# Substitutions in a minibinder against a predicted transcriptional regulator from Actinomycetes

Target sequence (possibly one domain of the protein): MNRPGRQDSGGDRPLGPLETAVMNVLWAAPGPLTVRQMVDALAERDLAYTTVMTVLDNLHRKGWADRDLAGRAYRYRPRATREEHVGQVMAEALSTAADQHAALARFVDAMTPAEAAALRELLDQRREAAP

Starting binder, 75 residues: SPSDADLRAAERGLRALYRESRRAVRRGEDPRPIIRRFVREMKTSGALGGAPAEDLFLRVHREFAPWYDEALDAQ

This is the structural model for those sequences.
């Protein structure tokens, strides 16, 4: 039986609308953000400090954000880039298929010739890098 | 802004309210009045923004979830 994509803990669960908005701010930010900085970034939403704090903590517990302690305050950053996350979602989706070869064939069939050529080049690069 | 001593005193008070909430639940008593006071003290003491107080808030929010959303009408 094929196992789901390795390292399946964390990062998989769907995000609610506010969690999505917070992640978009984290991905766009040049560096880690405190809760206060996130509140300020979402100021038009008029959110309470404790609401934003709870959302950031949920994202950390779900594996979407990392944090560190800088002085007395936590600072949050995305655990992975937006593209790394998309790649993880794609890998997880493939891992749920009963016939992974058939799923990949359908994915490739949907590609333009230019996209297929680009994929082929990426696969060739991976083969050359592996021992 | 509060002194370090003021912050530590606020954190001690918040921990005491947390323990009091746990005791109330163990006795089958309603912890919501204590949780309301905890949230008020968190907001008024200046402790919010520091990791120790925020960790404790999040613990209270999770551990007392059955009472938290329904009972807290925090203005």
């Amino acid at each position: 039986m094929n196992r789901p994509g390795r390292q399946d803990s964390g990062g998989d669960r769907p995000l609610g609308p506010l969690e999505t908005a917070v992640m978009n701010v984290l991905w766009a930010a040049p560096g880690p953000l405190t809760v206060r900085q996130m509140v300020d970034a979402l100021a038009e939403r008029d959110l309470a400090y404790t609401t934003v704090m709870t959302v950031l903590d949920n994202l950390h517990r779900k594996g979407w954000a990392d944090r560190d302690l800088a002085g007395r305050a936590y600072r949050y950053r995305p655990r992975a880039t937006r593209e790394e996350h998309v790649g993880q979602v794609m890998a997880e989706a493939l891992s749920t298929a009963a016939d992974q070869h058939a799923a990949l064939a359908r994915f490739v069939d949907a590609m333009t010739p230019a996209e297929a050529a680009a994929l082929r080049e990426l696969l060739d690069q991976r083969r050359e890098a592996a021992p | 802004s509060p002194s370090d001593a003021d912050l530590r005193a606020a954190e001690r008070g918040l921990r005491a309210l947390y323990r009091e909430s746990r005791r109330a639940v163990r006795r089958g008593e309603d912890p919501r009045p204590i949780i309301r006071r905890f949230v008020r003290e968190m907001k008024t003491s200046g402790a919010l923004g520091g990791a120790p107080a925020e960790d404790l808030f999040l613990r209270v929010h999770r551990e007392f979830a059955p009472w938290y959303d329904e009972a807290l009408d925090a203005q």

The target site combines helical residues, including R36, Y49, T50, M53, T54, D57 and R61, with strand residues R67, L69 and Y74 and the loop residue R72. The binder meets it mainly through helix 3 and the preceding loop, while helix 1 reaches target R72.

All structures and binding outcomes described here are computational predictions, not measurements. Each trial modifies the current lead, initially the starting binder, and is compared with it.

## Trial 1: E54L

Carrying E54L, the binder is predicted to be severely impaired in binding. In helix 3, E54 hydrogen-bonds to target Y49 and lies against Y49 and M53. Leucine offers a nonpolar surface but cannot accept that bond, a plausible cause of the loss. The variant has no reliable pose in which to check this, and it is discarded.

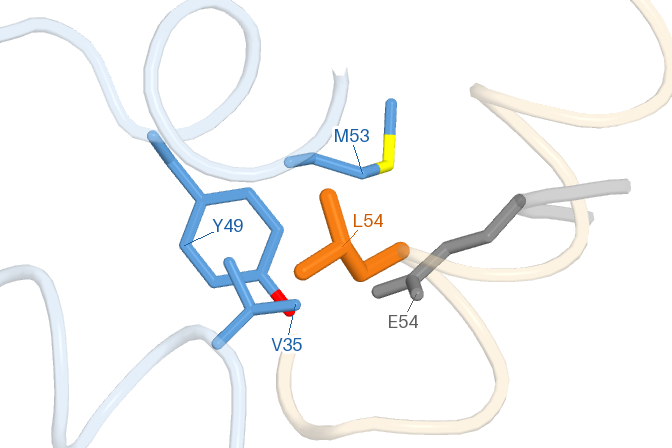
E54L laid onto the lead's pose near target V35, Y49 and M53, with the old side chain gray, the new one orange and target residues blue. Here and below, any dashes link polar atoms that lie close in one sampled model; the text goes by what most predictions agree on, which may be fewer bonds.

## Trial 2: L58A

For L58A, the predicted direction of binding is downward. Both leucine and alanine at this helix 3 position touch target D57, but alanine probably fills too little space. A new salt bridge between binder D55 and target R67 does not make up the difference, and L58 stays.

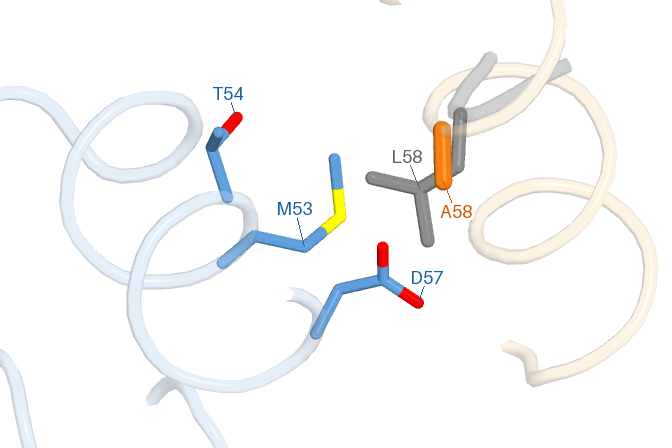
L58A beside target M53, T54 and D57.

## Trial 3: R62E

Swapping in R62E is expected to weaken binding. R62, in helix 3, forms a salt bridge with target D57 while resting against the like-charged target R61. Glutamate might suit R61, but it would turn attraction to D57 into repulsion. This remains an inference, since the variant cannot be placed with confidence. R62 is retained.

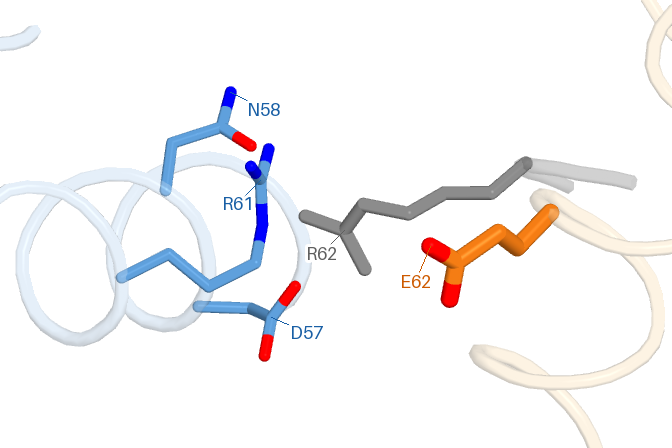
R62E near target D57, N58 and R61.

## Trial 4: G50Y

The modelled interaction of the G50Y variant gains greatly in strength over the current lead. Glycine in the loop before helix 3 only grazes target R72, whereas tyrosine lies against it. Aromatic rings are good partners for arginine's flat, charged end, which may explain the gain.

Nearby contacts also change: target R72 loses its salt bridge with binder E11 but gains one with D4, along with a hydrogen bond to the P2 backbone. Binder D55 pairs with target R67. This variant becomes the current lead.

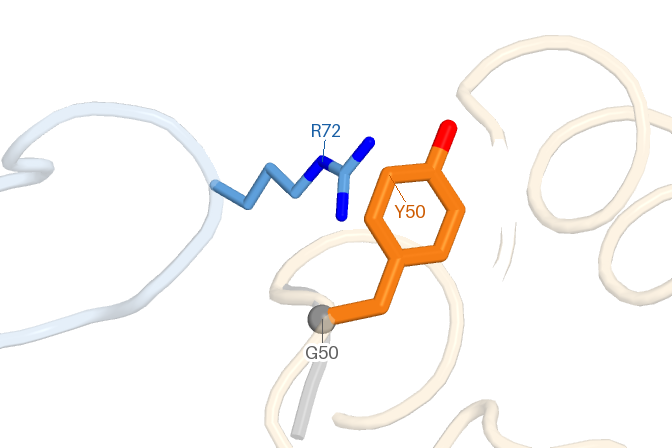
G50Y beside target R72.

## Trial 5: L48E, F57Y and H61R

Carrying L48E, F57Y and H61R, the binder is essentially unchanged in predicted binding. In the loop, E48 keeps leucine's contact with target Y49 and adds a salt bridge to target R36. In helix 3, Y57 covers target T50 and M53 as phenylalanine does, and binder R61 rests on target T54, which histidine only brushes. The added contacts bring no net benefit, and the set is not kept.

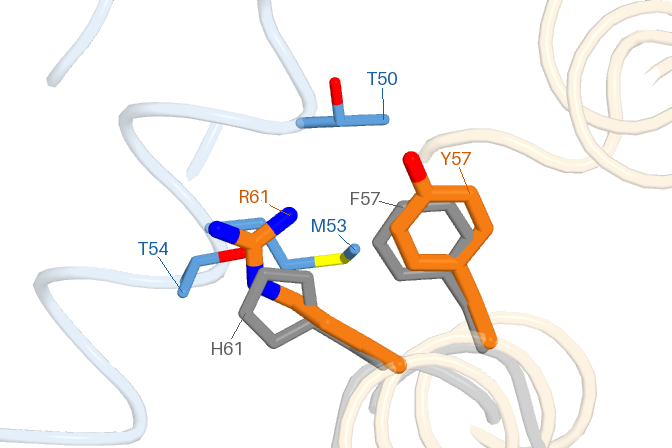
F57Y and H61R with target T50, M53 and T54.

## Trial 6: M42F

For M42F, predicted binding shows no clear movement. Methionine in helix 2 has no stable contact with the target, while phenylalanine reaches target T50 and M53. The ring suits their nonpolar surfaces, but binder F57 already covers both, perhaps leaving little to gain. The current lead stands.

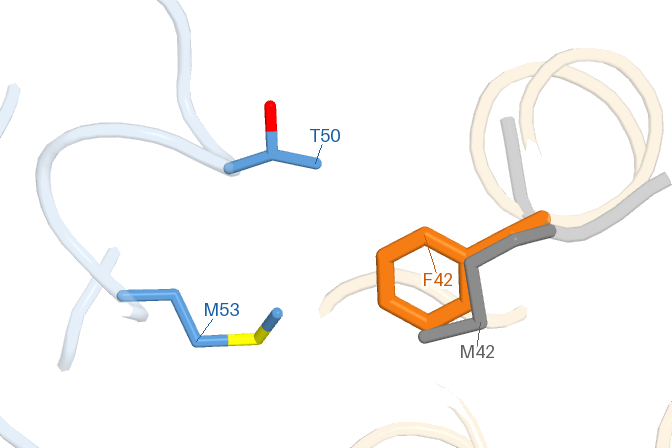
M42F next to target T50 and M53.

## Trial 7: H61R

Swapping in H61R alone is expected to leave an about equally good binder. The longer side chain turns a glancing contact with target T54 into a fuller one, but finds no charged partner. The substitution is not adopted.

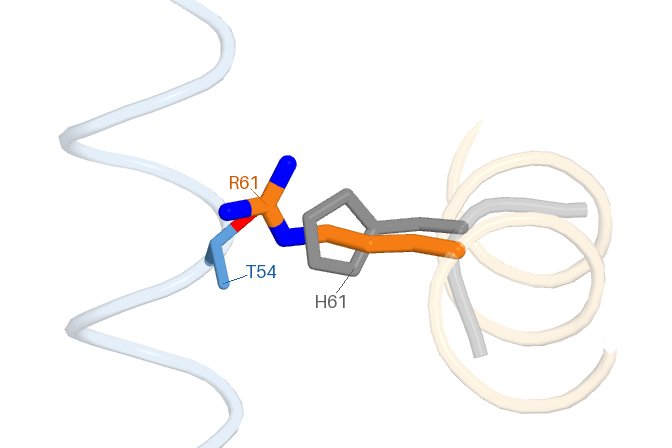
H61R next to target T54.

## Trial 8: G49A

The modelled interaction of the G49A variant keeps roughly the strength of the current lead. This loop residue hydrogen-bonds to target Y49 through its backbone, and alanine preserves the bond. The added methyl group appears tolerated, but G49 stays.

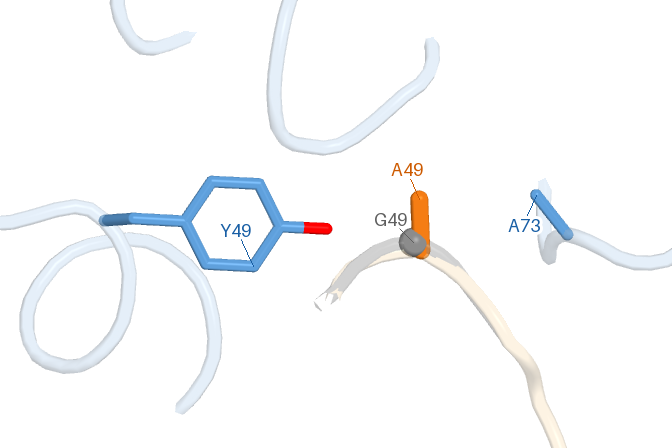
G49A near target Y49 and A73.

## Trial 9: S3D

Carrying S3D, the binder is predicted to bind much as before. Serine and aspartate both sit at the fringe of target R72, near the binder's N terminus. The new negative charge forms no salt bridge, and neighboring binder D4 already supplies one. S3 is retained.

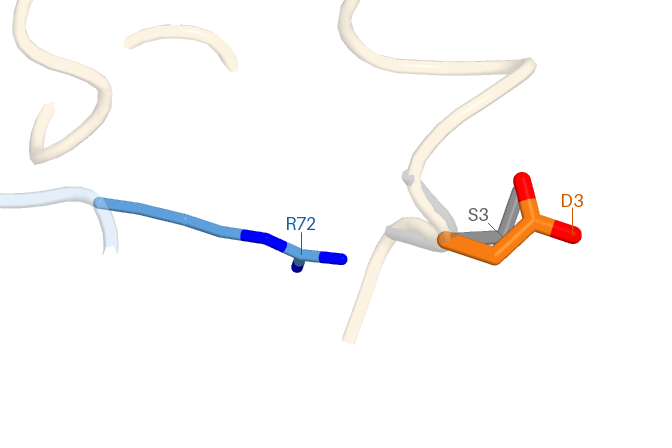
S3D near target R72.

## Trial 10: M42F, L48E and L58F

For M42F, L48E and L58F together, the predicted direction of binding is upward. F42 again reaches target T50 and M53, and E48 pairs with target R36 while staying against target Y49. F58 extends leucine's contact with target D57 to M53, and binder F57 now also reaches target T54.

Fuller aromatic coverage of the target helix is a plausible explanation. However, M42F is neutral alone, L48E appears earlier only in a neutral set, and L58F is never tested alone, so no single substitution can take the credit. All three enter the current lead.

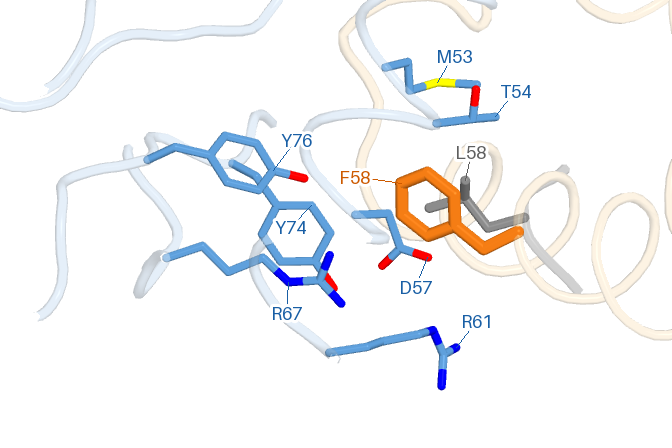
L58F among target M53, T54, D57, R61, R67, Y74 and Y76.

## Trial 11: H61R

Swapping H61R into the new lead is expected to leave binding about the same. Histidine now rests on target T54, and arginine keeps that contact while adding a hydrogen bond to target N58. Such a bond may only replace one with water. H61 stays.

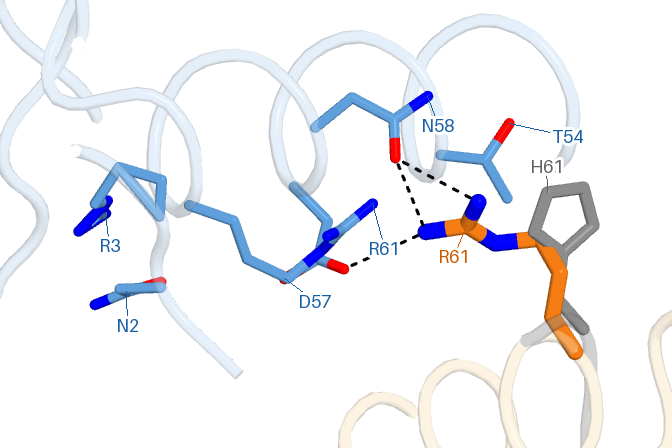
H61R with target T54, D57, N58 and R61.

## Trial 12: G49P, Y50D and A51E

The modelled interaction of the G49P, Y50D and A51E variant loses greatly in strength, and no dependable pose emerges. In the current lead, the G49 backbone bonds to target Y49, and Y50 lies against target R72. A51, at the start of helix 3, makes a backbone-to-backbone hydrogen bond with R72 and touches target Y74.

Proline restricts the backbone and lacks an amide hydrogen, aspartate removes the ring, and glutamate puts charge into a close contact. Any of these could be responsible, and none is kept.

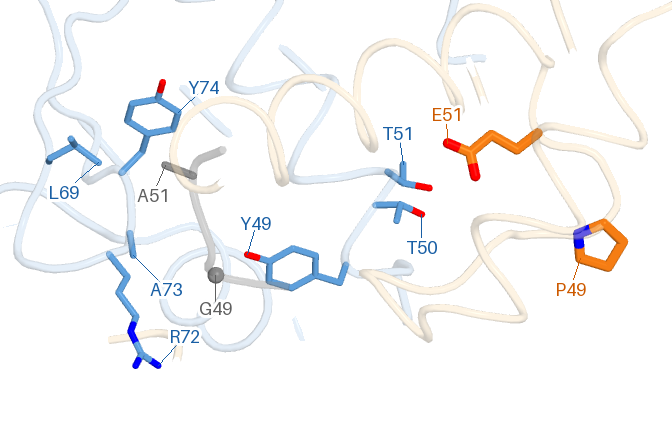
A51E and G49P laid onto the lead's pose near target Y49, R72 and Y74.

## Trial 13: D4N, F42N and E48R

Carrying D4N, F42N and E48R, the binder is predicted to be strongly impaired. D4N removes the charge that pairs with target R72, F42N replaces the ring on target T50 and M53 with a small polar group, and E48R sets a positive charge near target R36. Each could cost binding, but the pose is too uncertain to show which matters, and none is tested alone. The set is discarded.

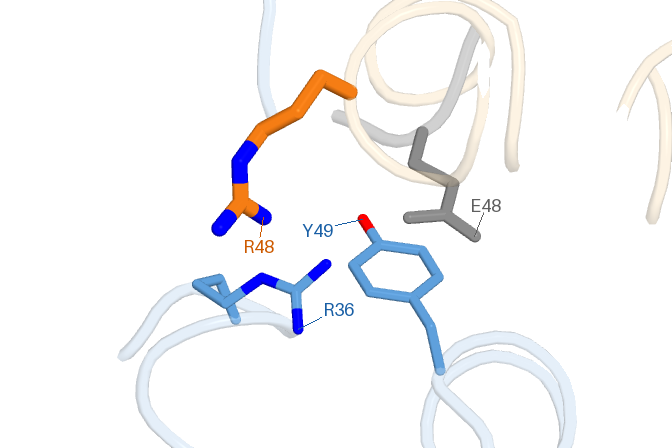
E48R laid onto the lead's pose near target R36 and Y49.

## Trial 14: H61L

For H61L, predicted binding stays about level. Leucine takes over histidine's contact with target T54, while binder F57 loses its own. With histidine, arginine and leucine performing alike, position 61 appears permissive. The current lead is unchanged.

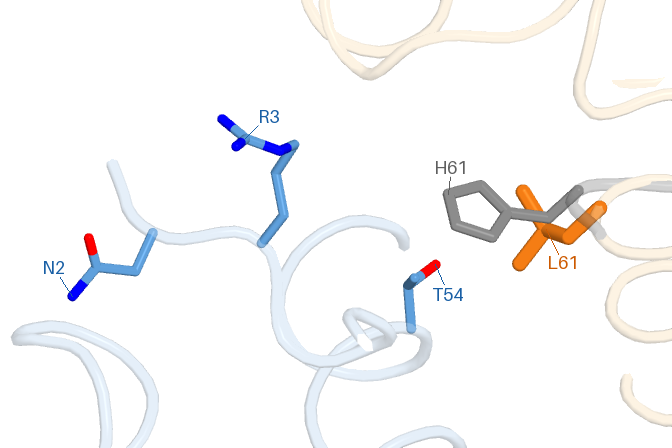
H61L near target N2, R3 and T54.

## Trial 15: L7I

Swapping in L7I is expected to give a comparable binder. Both isomers lie against target R72 from helix 1, so this contact seems insensitive to where the side chain branches. L7 stays.

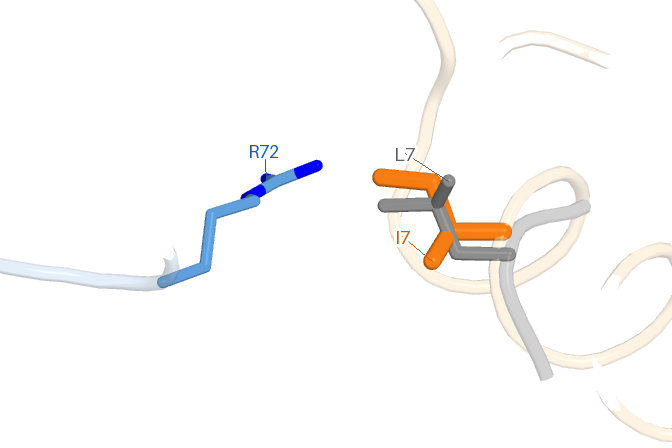
L7I beside target R72.

## Trial 16: K43N, F58W and A74S

The modelled interaction of the K43N, F58W and A74S variant loses strength against the current lead. Shortening K43 in helix 2 nearly removes its contact with target T50. W58 keeps contact with target M53 and D57, hydrogen-bonds to the M53 backbone and reaches target R67 and Y74, while binder F57 loses target T54. Binder position 74, in the C-terminal tail, stays off the interface.

The wider reach of tryptophan thus does not secure a better result. The ring may be too bulky, or the lysine contact may matter, and this trial cannot separate the two. The set is dropped.

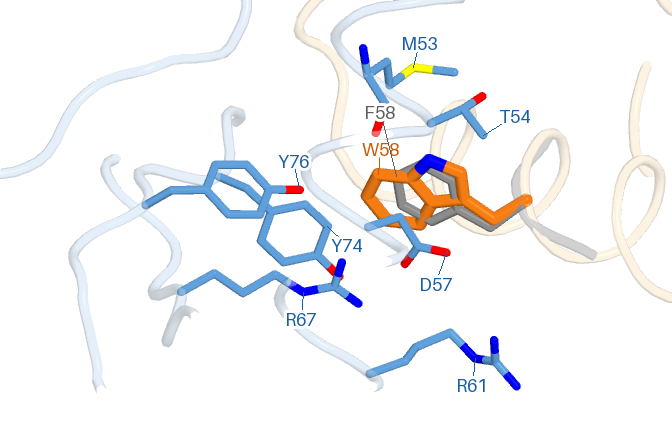
F58W among target M53, D57, R67 and Y74.

## Trial 17: A74I

Carrying A74I, the binder is about unchanged in predicted binding. Neither side chain makes a lasting contact with the target, so the extra nonpolar surface has no evident partner. A74 is retained.

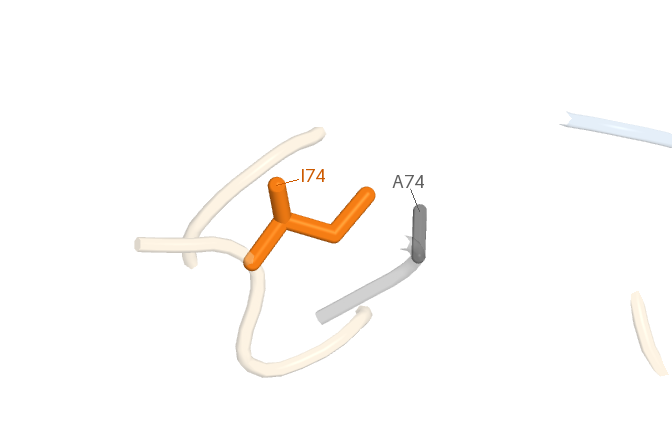
A74I with the old binder laid onto the new pose and no target residue close enough to draw.

## Trial 18: A51R, P52A and A74L

For A51R, P52A and A74L together, the predicted direction of binding is sharply downward. R51 keeps the backbone bond to target R72 and the contact with target Y74, and also reaches target L69. A52 loses proline's light touch on R72, and L74 brushes target T51 and T54. The pose shifts, with binder F58 gaining target Y74 and binder F57 losing target T54.

The contacts alone do not explain so large a loss. A bulky residue at 51, or the removal of a rigid proline, may disturb how helix 3 sits. None of the substitutions is kept.

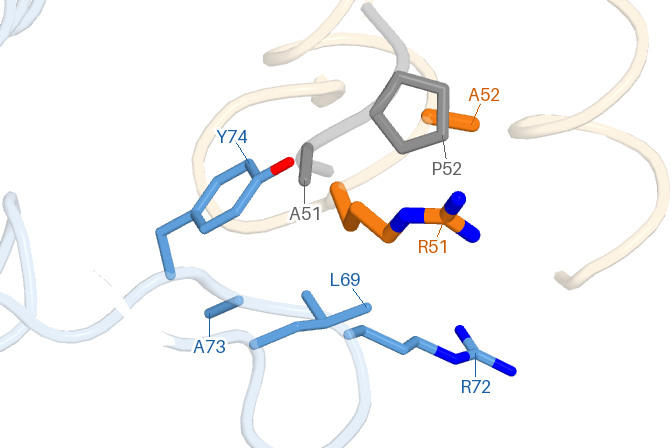
A51R and P52A near target L69, R72, A73 and Y74.

## Final design

The best design is the lead from trial 10, carrying M42F, L48E, G50Y and L58F. It has a confidently modelled interface and is predicted to bind far better than the starting binder.

Final sequence: SPSDADLRAAERGLRALYRESRRAVRRGEDPRPIIRRFVREFKTSGAEGYAPAEDLFFRVHREFAPWYDEALDAQ

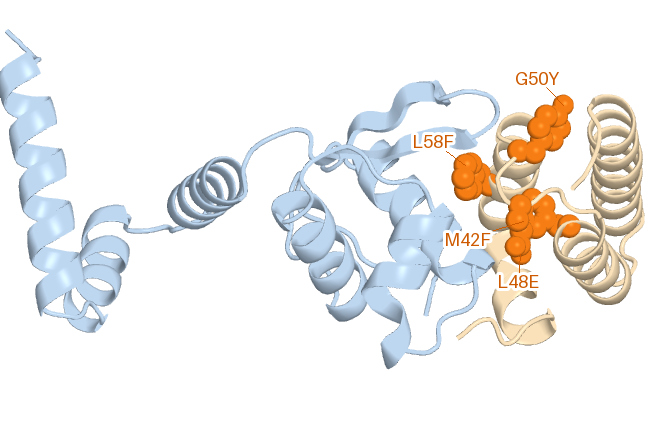
The final complex, with the target pale blue, the binder pale orange and side chains that differ from the start shown as orange spheres.

## What the predictions favor

Around target R72, the predictions favor an aromatic ring at binder position 50, the only substitution to give a gain on its own. Acidic D4, aliphatic L7 or I7, and backbone bonds from P2 and A51 complete this region.

Along the target helix, they favor rings at binder positions 42, 57 and 58, covering target T50, M53, T54 and D57, with binder K43 also against T50. Acidic binder residues complement the surroundings: E48 pairs with target R36, E54 bonds to target Y49, and D55 to target Y74. The support for F42, E48 and F58 is joint, and D55 is untested. Arginine is preferred to glutamate at 62, although in the final model it rests on target R61 without its original salt bridge to D57.

The predictions argue against leucine at 54 and alanine at 58. Less certainly, because the evidence comes from combined substitutions, they argue against proline at 49, large charged residues at 51, a positive charge at 48 and tryptophan at 58. The single substitutions tried at binder positions 3, 7, 61 and 74 make little predicted difference.